Researcher: A tyrosine stands out on the helical face of this target, an AraC family transcriptional regulator from Enterobacteriaceae, with a phenylalanine one turn away and arginines nearby.

The target sequence is MDALCQEFGLARRTLQRGFAEYTGVSPQHYLARVRLLQARYLLRFSDLNIHAVAERCGFGDVSYFSRAFRRQFGISPNQCR

The starting minibinder, 74 residues long, is SSEEERERRKRIFLRLLDSLLEIFVEAQETGDKKKAVKALKALEEVYDKLFPNASPARTAEFKNFIADLIELIQ

Predicted complex (target, then binder):
Amino acid sequence: MDALCQEFGLARRTLQRGFAEYTGVSPQHYLARVRLLQARYLLRFSDLNIHAVAERCGFGDVSYFSRAFRRQFGISPNQCR
Amino acid sequence: SSEEERERRKRIFLRLLDSLLEIFVEAQETGDKKKAVKALKALEEVYDKLFPNASPARTAEFKNFIADLIELIQ
Repeated sequence: MDALCQEFGLARRTLQRGFAEYTGVSPQHYLARVRLLQARYLLRFSDLNIHAVAERCGFGDVSYFSRAFRRQFGISPNQCR
Repeated sequence: SSEEERERRKRIFLRLLDSLLEIFVEAQETGDKKKAVKALKALEEVYDKLFPNASPARTAEFKNFIADLIELIQ
């Protein structure tokens, strides 16, 4: 059996539990940094528009996403493409 | 067509990327460095399988992304 398929199934359930446990407790700064790194990669890898990238990376507000992105990388999401 | 196949591989990669990054984040939040490293290695294996003919530029972008994630591991 492909070990990746096994890890994929486990990962989904683990994340669902982890999200519930970390709501309001976990270090949000660390999580946001990972999501912004993911966003920068997606902007360069894919043709997803800025709203789609923000949504996929867990940002519900595009304006907030754009400000956080610029704060971390020094350029806007549009400039990063 | 070959364009349709490339788009399908991108969709597969994006779904696996989401899942493996979720494992990475959870592992980092719980202090499980070995699981975090394992998640990054799995992501590299998936990339290599799906994009064996990736250009040097695209491969470098992916490797830089991985390097950025490795910097977060303490």

How do they meet?

Modeller: All structures and binding outcomes here are computed predictions, with nothing measured. That tyrosine is the target's Tyr41, covered by binder Phe13, Leu17, Phe62 and Phe65. The binder's first and third helices run along the target from Tyr30 to Phe45, while binder Asp18 and Asp68 form salt bridges with target Arg56 and Arg40, respectively.

Researcher: How would binding shift if the binder took on serine 19 to isoleucine, isoleucine 23 to leucine and valine 25 to phenylalanine?

Modeller: It is predicted to weaken, and no reliable pose emerges. Of these, only Val25 has steady contacts, with target Leu31 and Val34. A rigid ring may fit poorly there, though the substitutions cannot be separated.

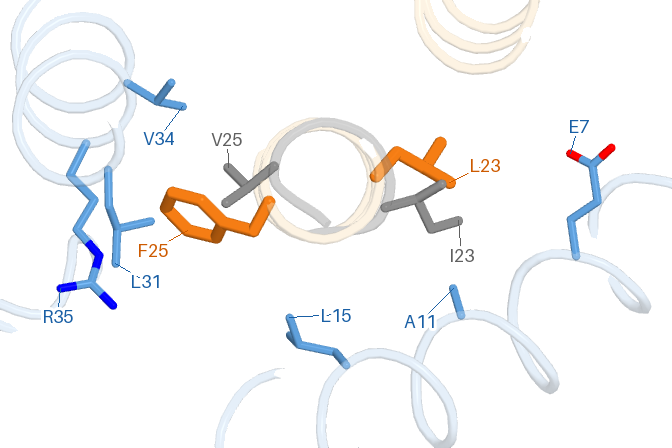
Valine 25 to phenylalanine and isoleucine 23 to leucine, overlaid on the earlier pose near target Leu31, Val34 and Arg35, with old side chains gray, new ones orange and target residues blue. Each close-up shows one of several predicted models, with close polar atoms joined by dashes; the text goes by what most predictions agree on, which may be fewer bonds.

Researcher: Is a variant with leucine 21 to lysine, glutamate 22 to isoleucine and threonine 30 to tyrosine stronger or weaker than the running best?

Modeller: Weaker, by prediction, with its placement uncertain. Leu21 rests against target Gln38, while the other two lack steady contacts. Partly burying a lysine's charge could be costly.

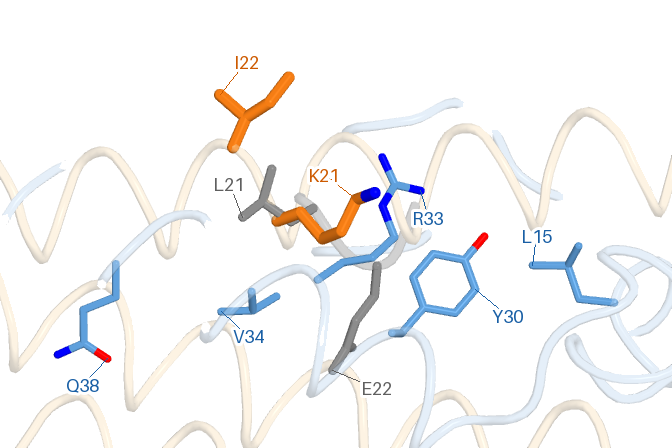
Leucine 21 to lysine and glutamate 22 to isoleucine, with target Val34 and Gln38.

Researcher: Could glutamate 29 to lysine, arginine 58 to glutamate and phenylalanine 62 to methionine cost the binder some grip?

Modeller: Yes, the modelled grip loosens, and the pose is unresolved. Glu29 and Arg58 only graze the target, but Phe62 lies against target Tyr41. Losing that aromatic pairing is one possible cause, alongside the charge reversals.

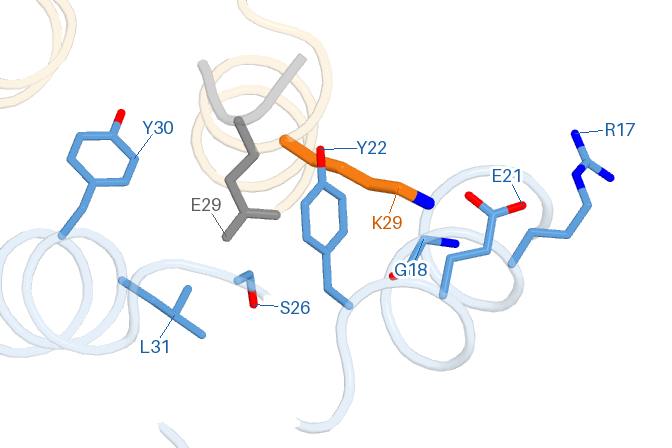
Glutamate 29 to lysine, overlaid on the earlier pose near target Tyr30 and Leu31.

Researcher: Would you expect glutamate 22 to leucine with phenylalanine 62 to methionine to help the binder engage?

Modeller: No, the pair is predicted to hinder engagement, leaving no dependable pose. Glu22 has no steady partner here, so suspicion again falls on replacing the flat ring beside target Tyr41 with a flexible chain.

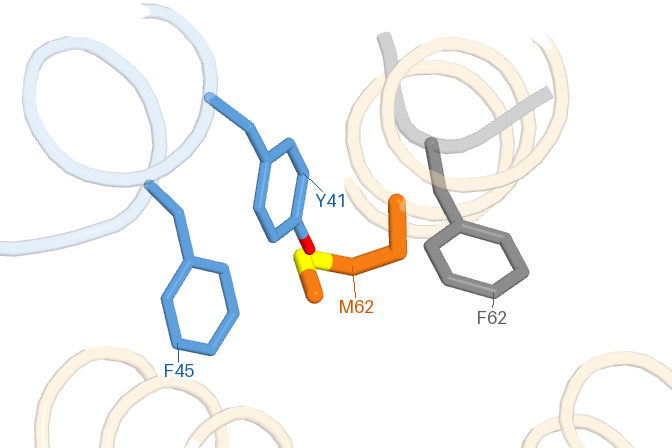
Phenylalanine 62 to methionine, overlaid on the earlier pose near target Tyr41 and Phe45.

Researcher: Are aspartate 18 to serine and glutamate 29 to tyrosine expected to increase affinity?

Modeller: No, a decrease is expected, and the binder finds no clear position. Asp18 hydrogen-bonds to target Gln38 and pairs with target Arg56. Neutral serine cannot keep that salt bridge, which may matter more than Glu29's faint contact.

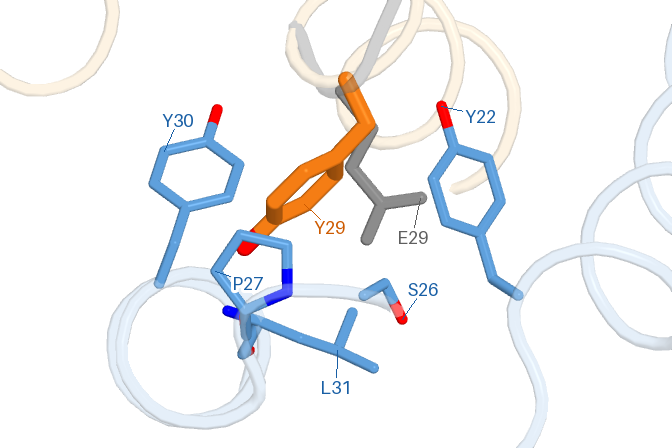
Glutamate 29 to tyrosine, overlaid on the earlier pose near target Tyr30 and Leu31.

Researcher: How would binding respond to arginine 15 to glutamate, valine 25 to leucine and threonine 30 to glutamate?

Modeller: It is predicted to strengthen greatly, so this becomes the running best. The pose shifts. Glu15 comes within reach of target Arg56, plausibly offering attraction where arginine would repel. Leu25 keeps valine's contacts with target Leu31 and Val34 using a longer, adaptable side chain, and binder position 30 still has no steady partner. The credit belongs to the set.

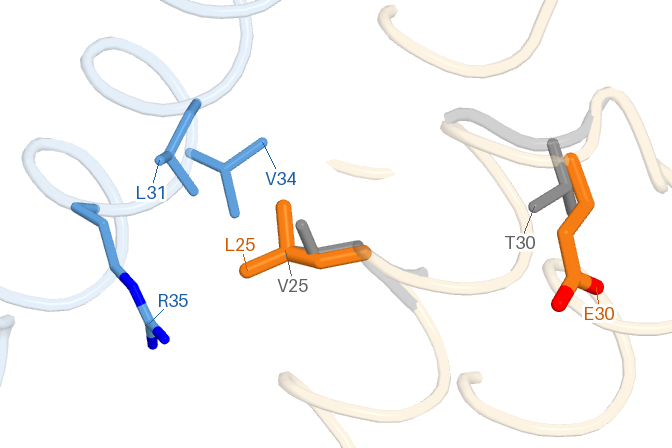
Valine 25 to leucine and threonine 30 to glutamate, with the old binder overlaid on the new pose near target Leu31, Val34 and Arg35.

Researcher: Do leucine 21 to histidine, phenylalanine 62 to leucine and aspartate 68 to tryptophan make a stronger or weaker binder?

Modeller: A far weaker one, as modelled, without a trustworthy pose. The original residues meet target Gln38, Tyr41 and Leu37, respectively, and Asp68 also pairs with target Arg40. Disturbing any of these could be responsible.

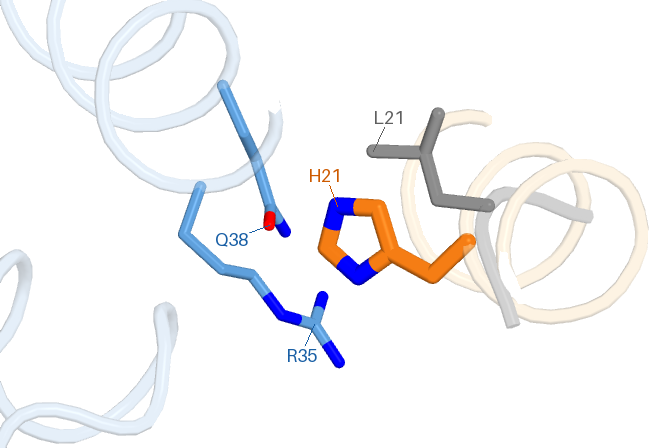
Leucine 21 to histidine, overlaid on the earlier pose near target Arg35 and Gln38.

Researcher: Could leucine 21 to tryptophan, glutamate 29 to phenylalanine and glutamine 74 to asparagine loosen the grip?

Modeller: Yes, the predicted grip loosens sharply. Trp21 still meets target Gln38, now with a hydrogen bond, and also reaches target Val34, while Phe29 and Asn74 merely brush the target. However, binder Asp18 loses its hydrogen bond to Gln38. The bulky ring may gain contact at the expense of a better interaction.

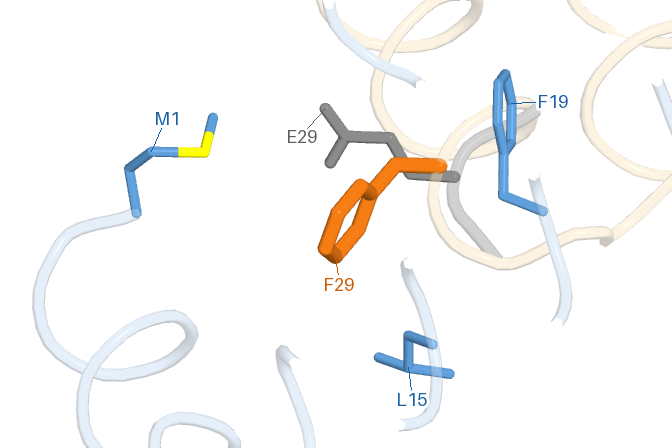
Glutamate 29 to phenylalanine, with target Met1, Leu15 and Phe19.

Researcher: Should lysine 10 to tryptophan, phenylalanine 13 to glutamine and glutamate 22 to glutamine help engagement?

Modeller: No, they are expected to hinder it severely, and the pose becomes uncertain. Lys10 lies along target Phe45, and Phe13 spans target Tyr41 and Phe45, rings that a polar glutamine probably covers poorly. The variant also gives up the salt bridge that Glu22 makes with target Arg35 in the running best.

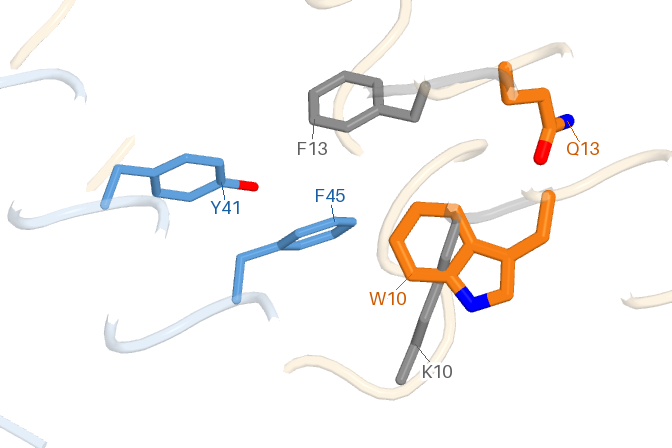
Lysine 10 to tryptophan and phenylalanine 13 to glutamine, overlaid on the earlier pose near target Tyr41 and Phe45.

Researcher: Is affinity expected to rise with leucine 14 to valine and leucine 72 to isoleucine?

Modeller: Yes, a rise is expected, and both are carried forward. Val14 keeps target Phe45 and Arg56 and adds Leu42. Ile72 keeps target Val34 and trades Tyr30 for Arg33. Binder Leu69 now reaches Val34 too, although binder Gln28 loses its hydrogen bond and close contact with Tyr30. The compact, branched side chains may let the helices seat more snugly.

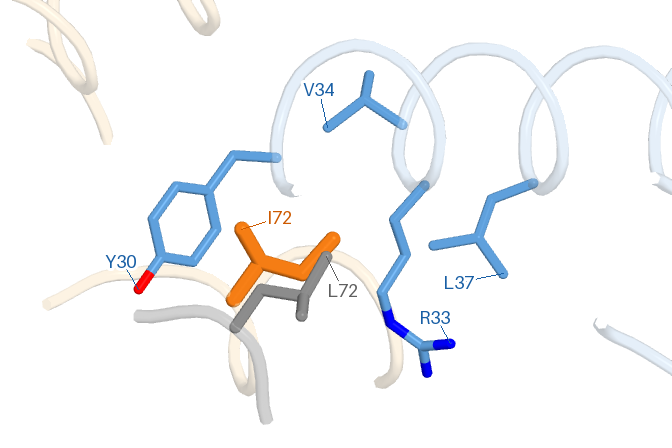
Leucine 72 to isoleucine, with target Tyr30, Arg33, Val34 and Leu37.

Researcher: What happens to binding with aspartate 18 to phenylalanine, glutamate 29 to lysine and isoleucine 72 to phenylalanine?

Modeller: It is predicted to weaken greatly, with no settled pose. Phenylalanine cannot reproduce Asp18's polar bonds to target Gln38 and Arg56, and a ring at binder position 72 may crowd target Arg33 and Val34. Glu29 hardly touches the target.

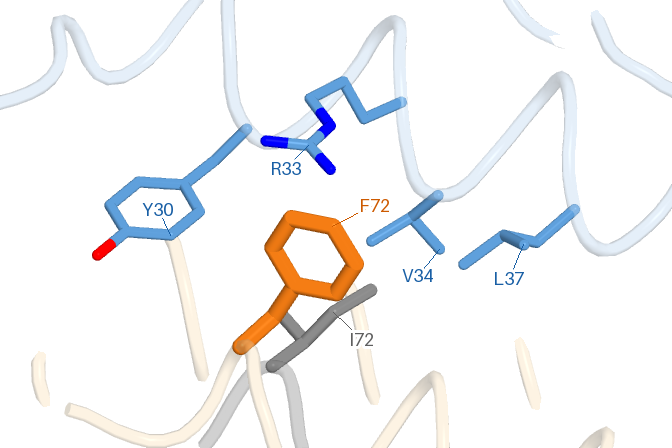
Isoleucine 72 to phenylalanine, with target Tyr30, Arg33, Val34 and Leu37.

Researcher: Is the binder stronger or weaker with glutamate 15 to lysine, glutamate 29 to lysine and aspartate 68 to methionine?

Modeller: Much weaker in the prediction, and it cannot be placed reliably. In the running best, Glu15 forms a salt bridge with target Arg56, as Asp68 does with target Arg40. Removing those acids and adding lysines probably suits this arginine-rich face badly.

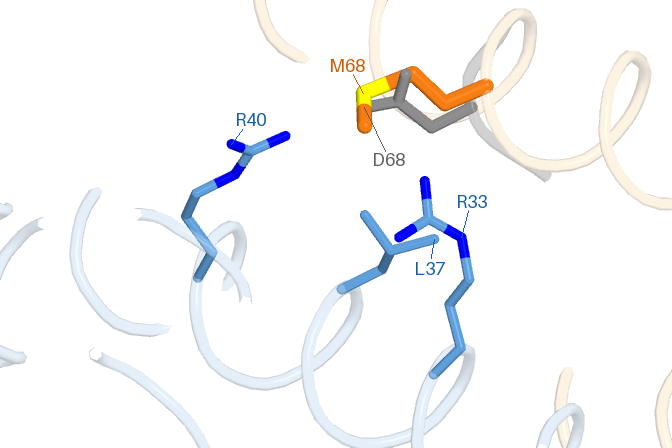
Aspartate 68 to methionine, overlaid on the earlier pose near target Arg33, Leu37 and Arg40.

Researcher: Could lysine 10 to methionine, glutamate 61 to threonine and phenylalanine 62 to methionine cost any grip?

Modeller: Yes, the computed grip slackens greatly, leaving the pose in doubt. Methionine might mimic Lys10's contact with target Phe45, but threonine cannot keep Glu61's salt bridge to target Arg44. The binder also loses its Phe62 ring beside target Tyr41.

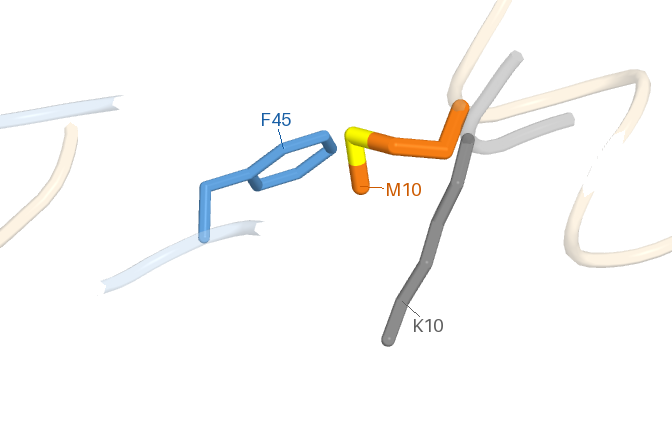
Lysine 10 to methionine, overlaid on the earlier pose near target Phe45.

Researcher: Would you expect aspartate 18 to phenylalanine with arginine 58 to glutamate to aid engagement?

Modeller: No, predicted engagement suffers heavily. Phe18 touches target Gln38, Leu42, Arg56 and Cys57, but without aspartate's hydrogen bond and salt bridge. Glu58 loses arginine's slight touch on target Phe45. The pose shifts, separating binder Phe13, Val14 and Glu61 from target Tyr41, Arg56 and Arg44, respectively. Extra nonpolar contact seems a poor exchange for well-matched polar bonds.

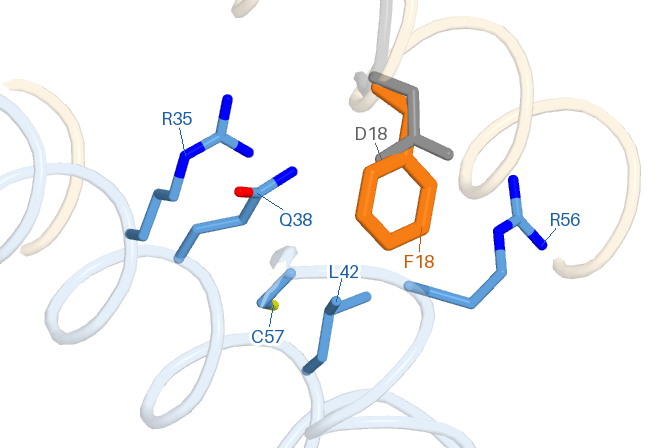
Aspartate 18 to phenylalanine, with target Gln38, Leu42, Arg56 and Cys57.

Researcher: Should affinity increase with phenylalanine 13 to valine, phenylalanine 24 to alanine and phenylalanine 62 to tyrosine?

Modeller: No, a large decrease is expected, with no convincing pose. Shrinking Phe13 and Phe24 probably leaves target Tyr41, Phe45 and Val34 less covered. Tyr62 keeps a ring but adds a hydroxyl, whose own effect is unknown.

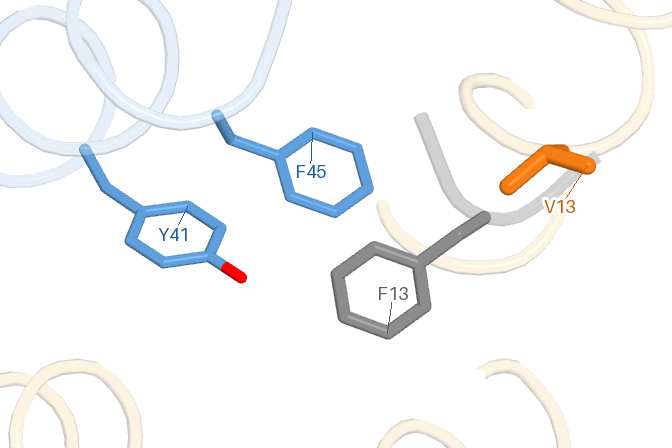
Phenylalanine 13 to valine, overlaid on the earlier pose near target Tyr41 and Phe45.

Researcher: How would binding shift with leucine 21 to isoleucine, glutamine 28 to leucine and tyrosine 47 to phenylalanine?

Modeller: It is predicted to strengthen, and the substitutions are kept. Ile21 preserves the contact with target Gln38, and binder Phe47, like the tyrosine it replaces, only skims target Tyr41. Leu28 settles against target Tyr30, which Gln28 merely grazes in the preceding design. That nonpolar contact is a plausible contributor, though it is not isolated.

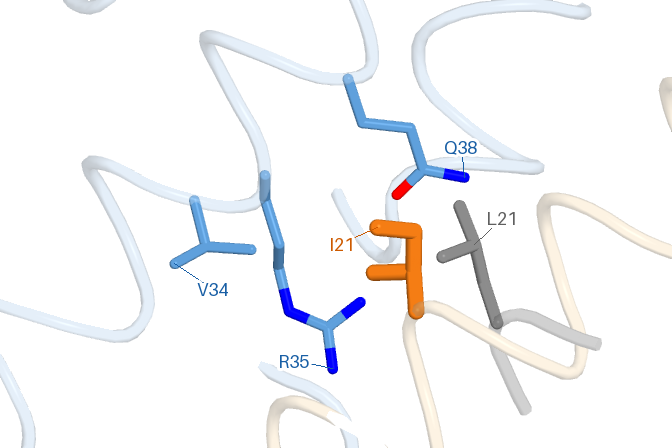
Leucine 21 to isoleucine, with target Val34, Arg35 and Gln38.

Researcher: Which design is best overall?

Modeller: That one, which combines all three accepted sets of substitutions. It is predicted to bind far better than the start, with a confidently modelled interface.

Its sequence is SSEEERERRKRIFVELLDSLIEIFLEALEEGDKKKAVKALKALEEVFDKLFPNASPARTAEFKNFIADLIEIIQ

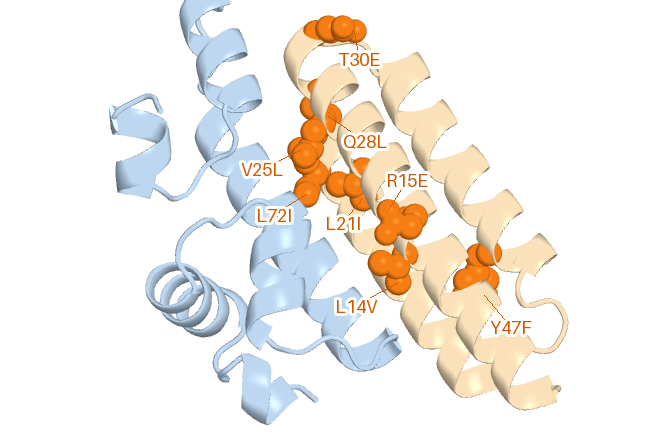
The final complex, with the target pale blue, the binder pale orange and side chains that differ from the start as orange spheres.

Researcher: What does this target want from a binder?

Modeller: The predictions favor a nonpolar strip bordered by acids, though the grouped substitutions leave individual contributions uncertain. Binder Phe13, Leu17, Phe62 and Phe65 cover target Tyr41, while binder Lys10, Phe13, Val14 and Phe51 meet target Phe45. Further along, binder Phe24 and the aliphatic Ile21, Leu25, Leu28, Leu69 and Ile72 suit the stretch from target Tyr30 to Gln38.

The favored acids are binder Glu15 and Asp18 for target Arg56, Glu61 for target Arg44, and Asp68 for target Arg40, with Asp18 also hydrogen-bonding to target Gln38. Binder Glu7 remains near target Asp47, a possible repulsion that no trial addresses.

The predictions argue against removing those bridging acids, replacing binder Phe13 or Phe62, placing lysine at binder position 21, or putting bulky rings at binder positions 18, 21, 25 and 72.